# Binding an exposed strand edge on an RNase P protein

The edge of a β-sheet offers backbone hydrogen bonds to any strand that can line up beside it, but water can satisfy those groups too. A binder therefore also has to suit the surrounding side chains. On this target, the ribonuclease P protein component from Parachlamydiaceae, those are a demanding mixture of positive charges, small polar groups and exposed hydrophobic surfaces.

Target sequence: MRYSFSKLFRLRKRYQFQKFTHSSKRLIGRWITIEIVPNPLQMTRLGITVTKRYGKAHDRNRFKRITREAFRYCQSSLPLGQDLNVKPRVNAKQATSLDIYMDLIKLLSTNHHERGT

Starting minibinder, 75 residues: GPVNLDEFSPSDLEILRIAIRWGLEEAKDPELDVEFIFLFKLSNGDTLVVWMSKDGEDDDGPNFTLTMKIIPKQQ

Co-folded model of the target and the binder:
């Protein structure tokens, strides 16, 4: 069986703002922070959010890239029904994808492993 | 090969639409550089991974690139 590749389409729509949640759990790692909110869907939604104050475009793109790499290592073990917002701490410019992965595992295990279920 | 949306059930397409709408709402802040990853199980048991990146904007608003990948169910 072959794995599928990318599909590209353009989205253009005006959207009303809606506050997504009133309660969130904020987890602070060595390199990242993660905001976690339960959702009523049977999916995981992960946002990688980088403010422009973090750095130049190449800095922001690098953080997004190493976080994507880290997420691929653990995506199959994530529980469904959560929204995750991952943000870099100021020191994340020095992090590797392994560093981000270790943060993800540590932080999500307090929410996912047998203690959280 | 590319993901074929014609093979998705109506419920799978609705979940995909919800995820994309959520990403569009979250991406409205012009001071943020965002990327989204959606992960959900399709009705046939496969897992769909969707990558959604804000990629510039034009007169009609921000543009997005979507990349989709299917991870087959356990063999």
């Amino acid at each position: 069986m072959r794995y599928s590749f990318s599909k590209l389409f353009r989205l253009r729509k005006r959207y009303q703002f809606q506050k997504f949640t009133h309660s969130s759990k904020r987890l602070i790692g060595r390199w990242i922070t993660i905001e976690i909110v339960p959702n009523p869907l049977q999916m995981t939604r992960l946002g990688i959010t980088v403010t422009k104050r973090y750095g130049k475009a190449h800095d922001r793109n690098r953080f997004k890239r190493i976080t994507r790499e880290a997420f691929r290592y653990c995506q199959s073990s994530l529980p469904l029904g959560q929204d995750l917002n991952v943000k870099p701490r100021v020191n994340a410019k020095q992090a590797t994808s392994l560093d981000i992965y270790m943060d993800l595992i540590k932080l999500l295990s307090t929410n996912h492993h047998e203690r959280g279920t | 090969g590319p993901v074929n949306l014609d093979e998705f059930s109506p419920s799978d397409l609705e979940i995909l639409r919800i995820a994309i709408r959520w990403g569009l709402e979250e991406a409205k802040d012009p001071e943020l550089d965002v990327e989204f990853i959606f992960l959900f199980k399709l009705s046939n048991g496969d897992t769909l991974v969707v990558w959604m990146s804000k990629d510039g904007e034009d007169d009609d608003g921000p543009n997005f690139t979507l990349t989709m990948k299917i991870i087959p169910k356990q063999q």

In the starting model, the binder's first strand paired with the target strand around T44 to V50, while its first helix lay against hydrophobic target residues such as F9 and M43. Each variant was made from the best design so far, called the template. All structures and effects on binding here were computed, not measured.

## P72D

Replacing the binder's loop residue P72 with aspartate left predicted affinity about the same. Neither side chain made a lasting contact with the target, so the new charge had no evident partner. Packing gained elsewhere, against target T44 and Q75, brought no clear benefit, and the template kept proline.

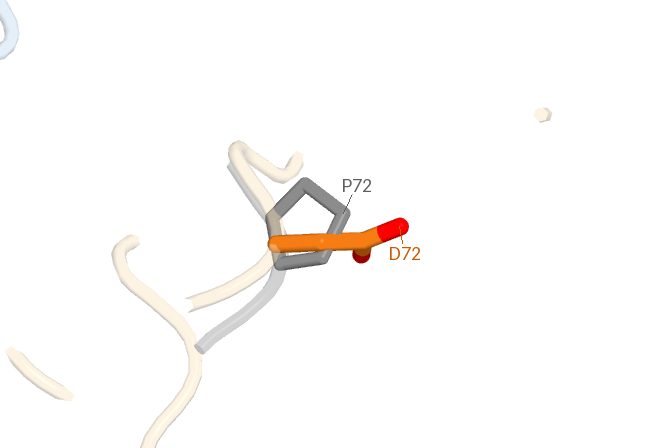
P72D with the old binder overlaid on the new pose, old side chain gray and new orange; target residues, blue in close-ups, are too distant to appear here. Throughout, dashed lines are the polar contacts of just the one model drawn; some don't hold up in repeat predictions, and the text doesn't count them.

## L39G

Predicted affinity fell with L39G, in the binder's first strand. Leucine had rested against target Q75 while its backbone hydrogen-bonded to target T44. The glycine variant could not be placed reliably on the target. Glycine removes the side chain and loosens the backbone, either of which could undermine strand pairing. Leucine stayed.

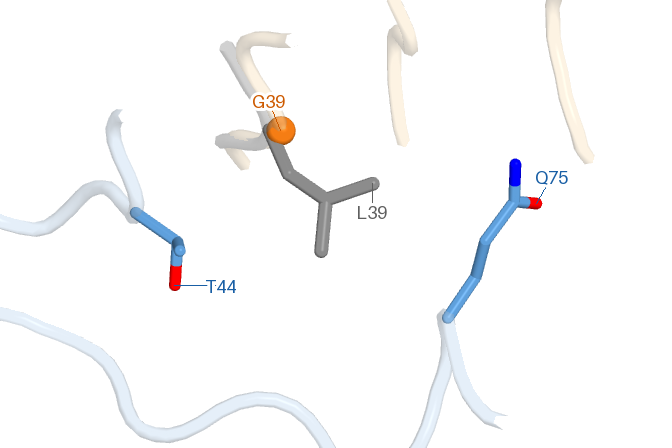
L39G beside target T44 and Q75.

## G1L

At the binder's N-terminus, G1L made no real difference to predicted affinity. Leucine, like glycine, found no stable place on the target. Binder R21 picked up a contact with target F9, but the mutation was not carried forward.

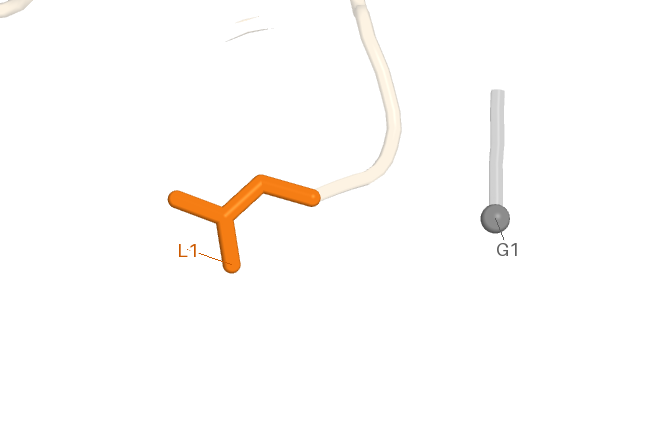
G1L, with the old binder overlaid on the new pose and no target residue near enough to draw.

## D58Q

Predicted affinity held steady when the binder's loop residue D58 became glutamine. The aspartate had only grazed target R10, and glutamine had no consistent partner. Such a marginal meeting of opposite charges was probably worth little. The template was unchanged.

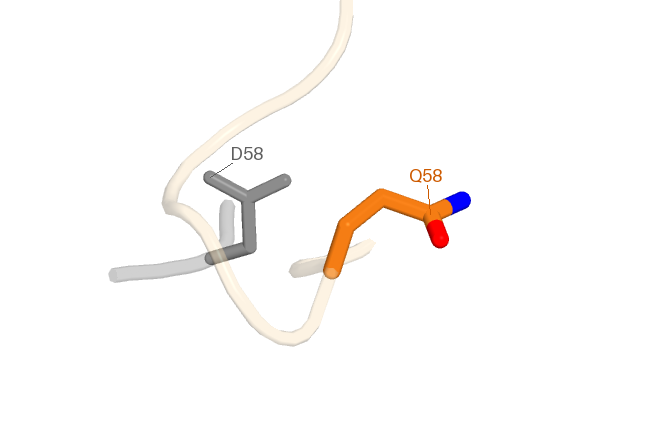
D58Q, with the old binder superimposed on the new pose and no target residue in range.

## E35D

Shortening an acidic side chain in the binder's first strand, E35D, raised predicted affinity. Glutamate had lain against target K64 and R68, forming a salt bridge with R68. Aspartate bridged to K64 instead and preserved the backbone hydrogen bond to target I48.

The pose also shifted, bringing binder L39, V49 and W51 against target T44, Q75 and I48, respectively. The shorter acid may have allowed closer seating while still pairing with a positive charge. This variant became the template.

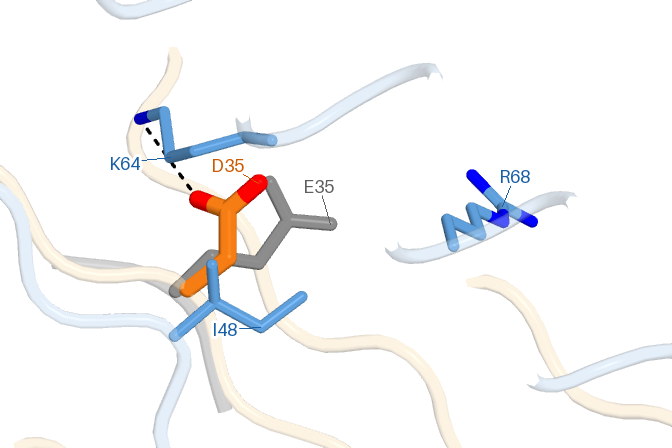
E35D with target I48, K64 and R68.

## V34Q

Next door on the same strand, V34Q lifted predicted affinity. Valine could only touch target T49, whereas glutamine both touched it and hydrogen-bonded to it, a plausible advantage beside a polar threonine. The pose moved again: binder D35 gained a salt bridge to target R68, and binder W51 left target I48. The benefit may therefore extend beyond the new hydrogen bond. Q34 was kept.

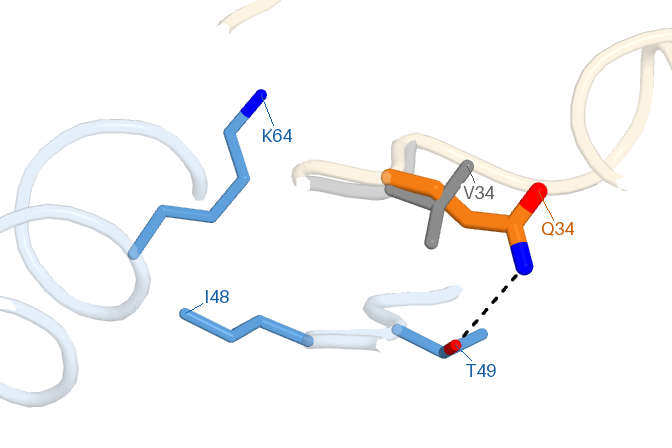
V34Q near target I48, T49 and K64, with the old binder overlaid on the new pose.

## E26M

Predicted affinity rose with E26M, in the binder's first helix. Glutamate had leaned on target F20, and methionine reached both F17 and F20. A flexible, nonpolar side chain probably suits these aromatic rings better than a carboxylate, which is costly to shield from water. Nearby, binder W22 gained contacts with target L46 and D83. M26 joined the template.

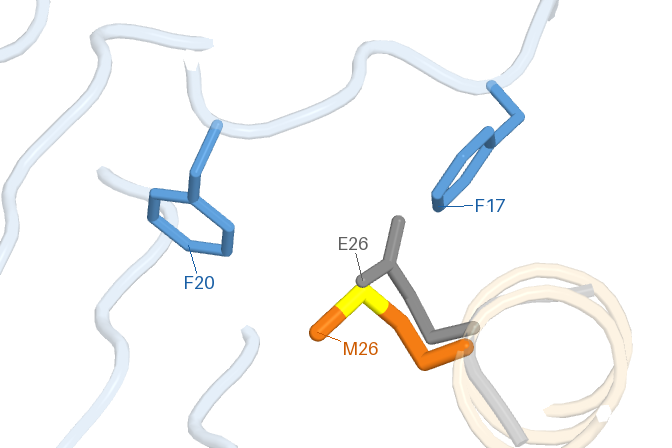
E26M beside target F17 and F20.

## L5Y + E14R + I18S + D35E

Together, these mutations lowered predicted affinity. In the binder's N-terminal loop, Y5 touched target Y3 as leucine had. In its helix, position 14 stayed clear of the target, and S18 lost isoleucine's faint contacts with target L41 and R45. On its strand, D35E traded a salt bridge with target K64 for one with R68.

Reversing the favorable E35D is a reasonable suspect, but this combination cannot assign the blame. None of the mutations was retained.

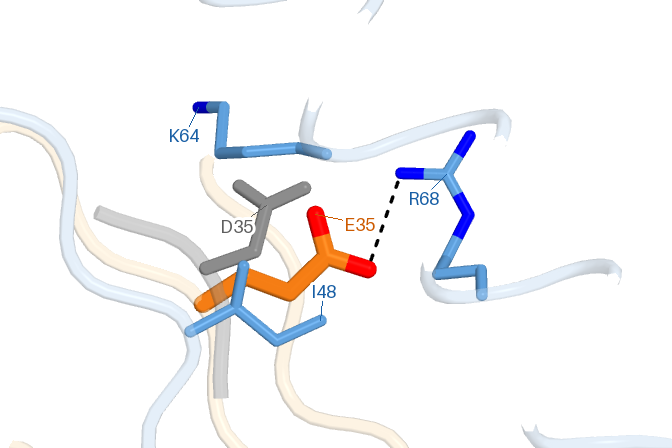
D35E with target I48, K64 and R68.

## I15S

Putting serine in place of the binder's helix residue I15 increased predicted affinity. Isoleucine had pressed against target M43, which serine only brushed, and binder R21 gained a contact with target Y15. Losing hydrophobic contact usually carries a cost, so the local contacts do not explain the gain well. Perhaps the smaller residue let the helix settle more comfortably. S15 was carried forward.

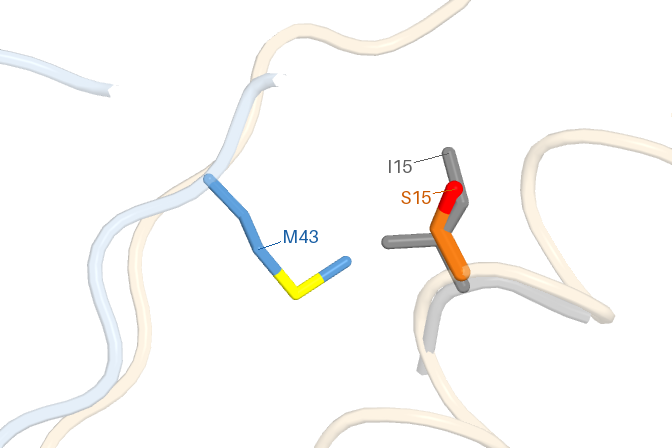
I15S next to target M43.

## R21D

The charge reversal R21D, in the binder's helix, left predicted affinity essentially level. Arginine had lain along target L11 and Y15 and hydrogen-bonded to the backbone of target K13, while aspartate held no lasting contact. Binder L39 also exchanged target L78 for F71. The arginine's interactions may have been worth less than they appeared, or their loss was offset. The template kept R21.

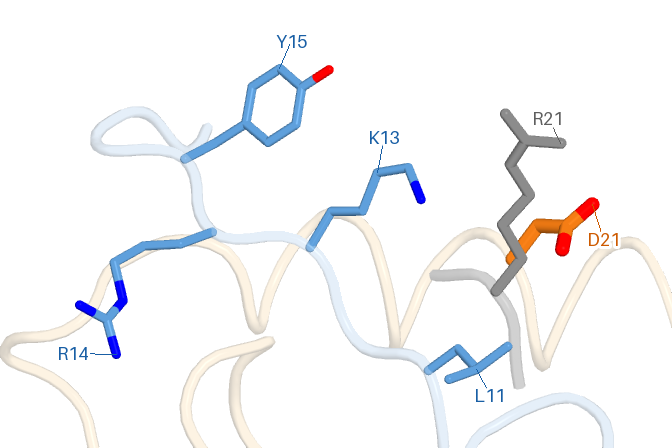
R21D with target L11, K13, R14 and Y15.

## D6E

Predicted affinity hardly moved with D6E, in the binder's N-terminal loop. Neither acid engaged the target consistently, and the charge was conserved. Binder L5 and M68 lost contact with target F5 at no apparent cost. D6 remained.

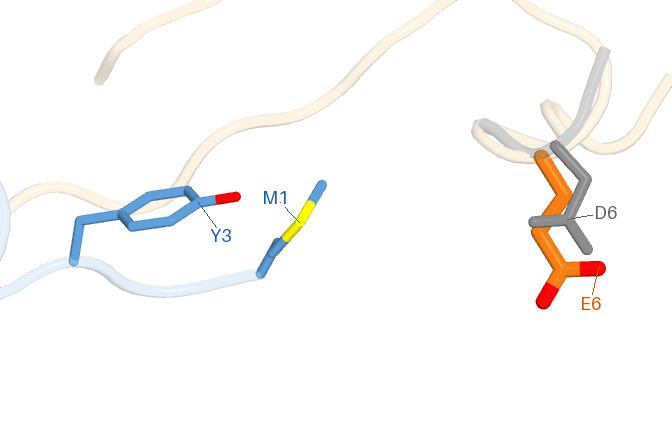
D6E near target M1 and Y3.

## R21Y + D33W + D35Q + I71H

Predicted affinity fell sharply with this combination, and no reliable bound arrangement emerged. In the template, binder helix residue R21 had contacted target L11, K13 and Y15, and binder I71, on the third strand, had touched target Q75. On the binder's first strand, D33 had formed salt bridges with target R60 and K64, and D35 with target K64 and R68.

Removing both acids from this basic patch, while adding a bulky tryptophan, is a plausible cause, though the individual effects were not separated. The template stood.

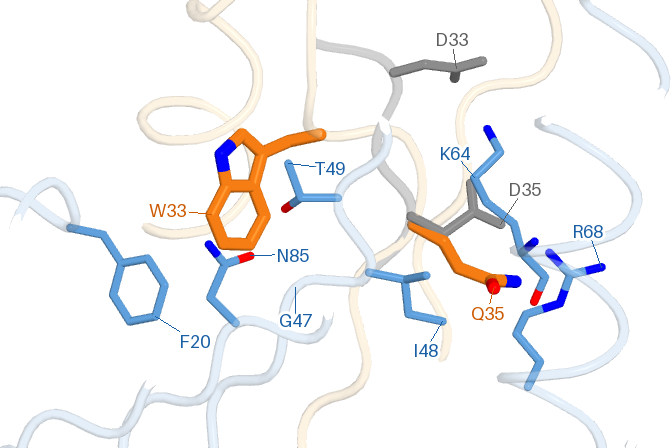
D33W + D35Q, overlaid on the earlier design's pose, with target residues including I48, T49, K64 and R68.

## L5I

Swapping the binder's loop residue L5 for isoleucine had no appreciable effect on predicted affinity. Leucine's contact with target F5 disappeared, as did that of binder L39 with target L78, suggesting that neither was essential. The mutation was not kept.

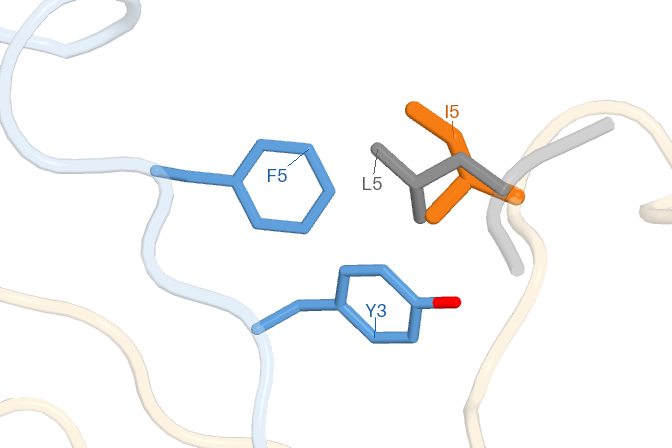
L5I beside target Y3 and F5.

## K54M

On the binder's second strand, K54M gave about the same predicted affinity. Lysine had skimmed target K64, and methionine made no regular contact. Neither removing a like charge nor a new hydrogen bond between binder W22 and target D83 produced a net gain, perhaps because some first-strand packing was lost. K54 stayed.

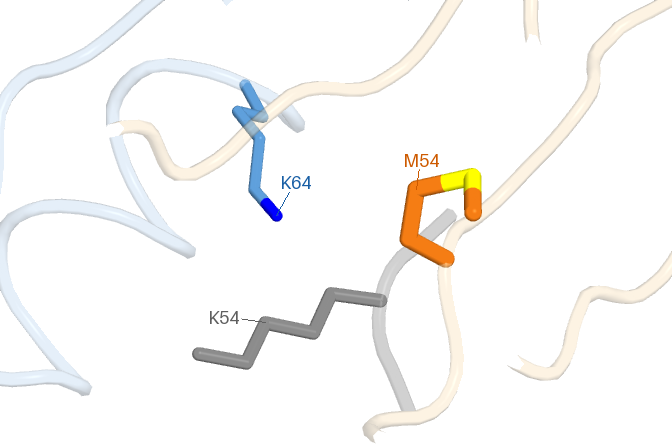
K54M near target K64.

## S15T

Predicted affinity dropped when the binder's helix residue S15 became threonine. The added methyl group restored packing against target M43, but binder L5, R21 and V49 lost their respective contacts with target F5, Y15 and Q75.

Threonine and isoleucine both branch at the β-carbon, both pressed on M43, and both fared worse than serine. Bulk or branching here may compromise the fit elsewhere. The template retained serine.

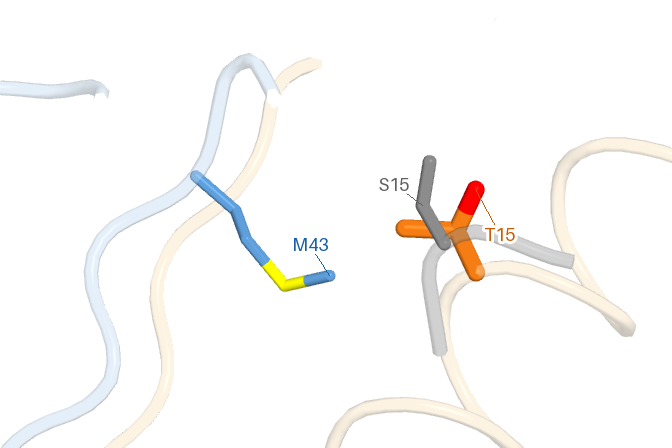
S15T next to target M43.

## F40I + K41G + T47L + S53I

This set of mutations raised predicted affinity. On the binder's first strand, I40 preserved phenylalanine's contact with target M43. Binder K41 had only glanced off target Q42 and L80, whereas G41 formed a backbone hydrogen bond with Q42, extending the pairing.

On the binder's second strand, L47 reached target S76 where threonine had lacked a partner, and I53 settled against target R68, which serine had scarcely met. The helix gained contacts with target M43 and F5, while other binder residues lost contacts with F5 and Q75. Longer pairing and broader packing could both have helped, but no single mutation can be credited. All were kept.

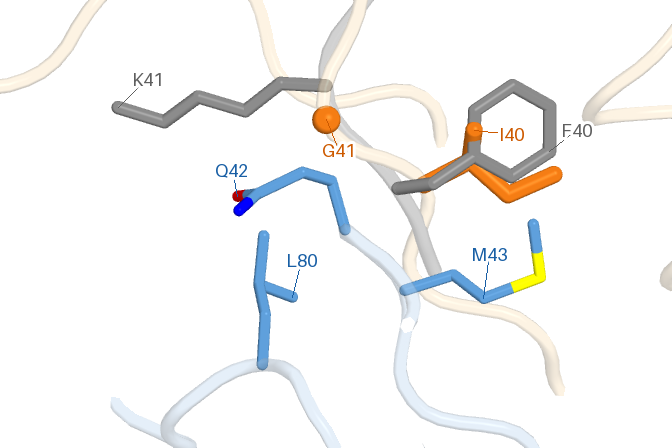
F40I + K41G with target Q42, M43 and L80.

## The resulting design

The best design carried I15S + E26M + V34Q + E35D + F40I + K41G + T47L + S53I. Its predicted affinity was far above that of the start, and its interface was modelled with confidence.

Final sequence: GPVNLDEFSPSDLESLRIAIRWGLEMAKDPELDQDFIFLIGLSNGDLLVVWMIKDGEDDDGPNFTLTMKIIPKQQ

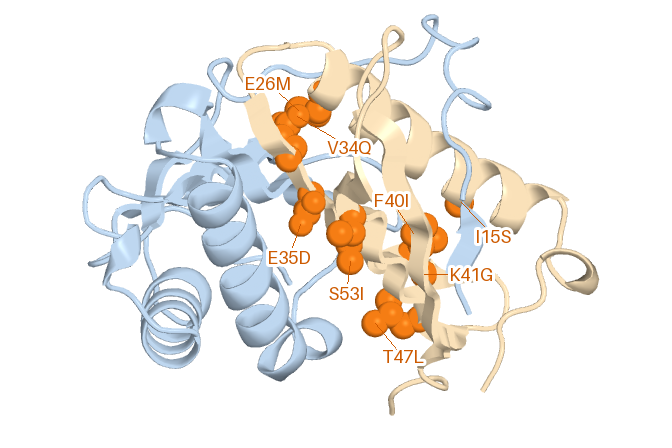
The whole final complex, with the target pale blue, the binder pale orange and side chains that differ from the start as orange spheres.

## What this target wants from a binder

The predictions favor a binder whose residues 31 to 41 pair, backbone to backbone, along the target from K52 to Q42. On that strand they favor aspartates at 33 and 35, facing target R60, K64 and R68, although D33 was never changed alone. They also prefer a hydrogen-bonding glutamine at 34 beside target T49. Hydrophobic residues at binder positions 36 to 40 supply packing, and G41, L47 and I53 are supported only as a group with I40.

On the binder's helix, the models favor nonpolar M26 alongside W22 against target F17 and F20, with I20 and L24 covering target F5 and F9. Binder position 15, near target M43, did best with a small serine.

The predictions argue against glycine at binder position 39, larger β-branched residues at 15, glutamate at 26 or 35, and combinations that strip the strand of its acids. Single substitutions in the binder's peripheral loops made little difference to predicted affinity.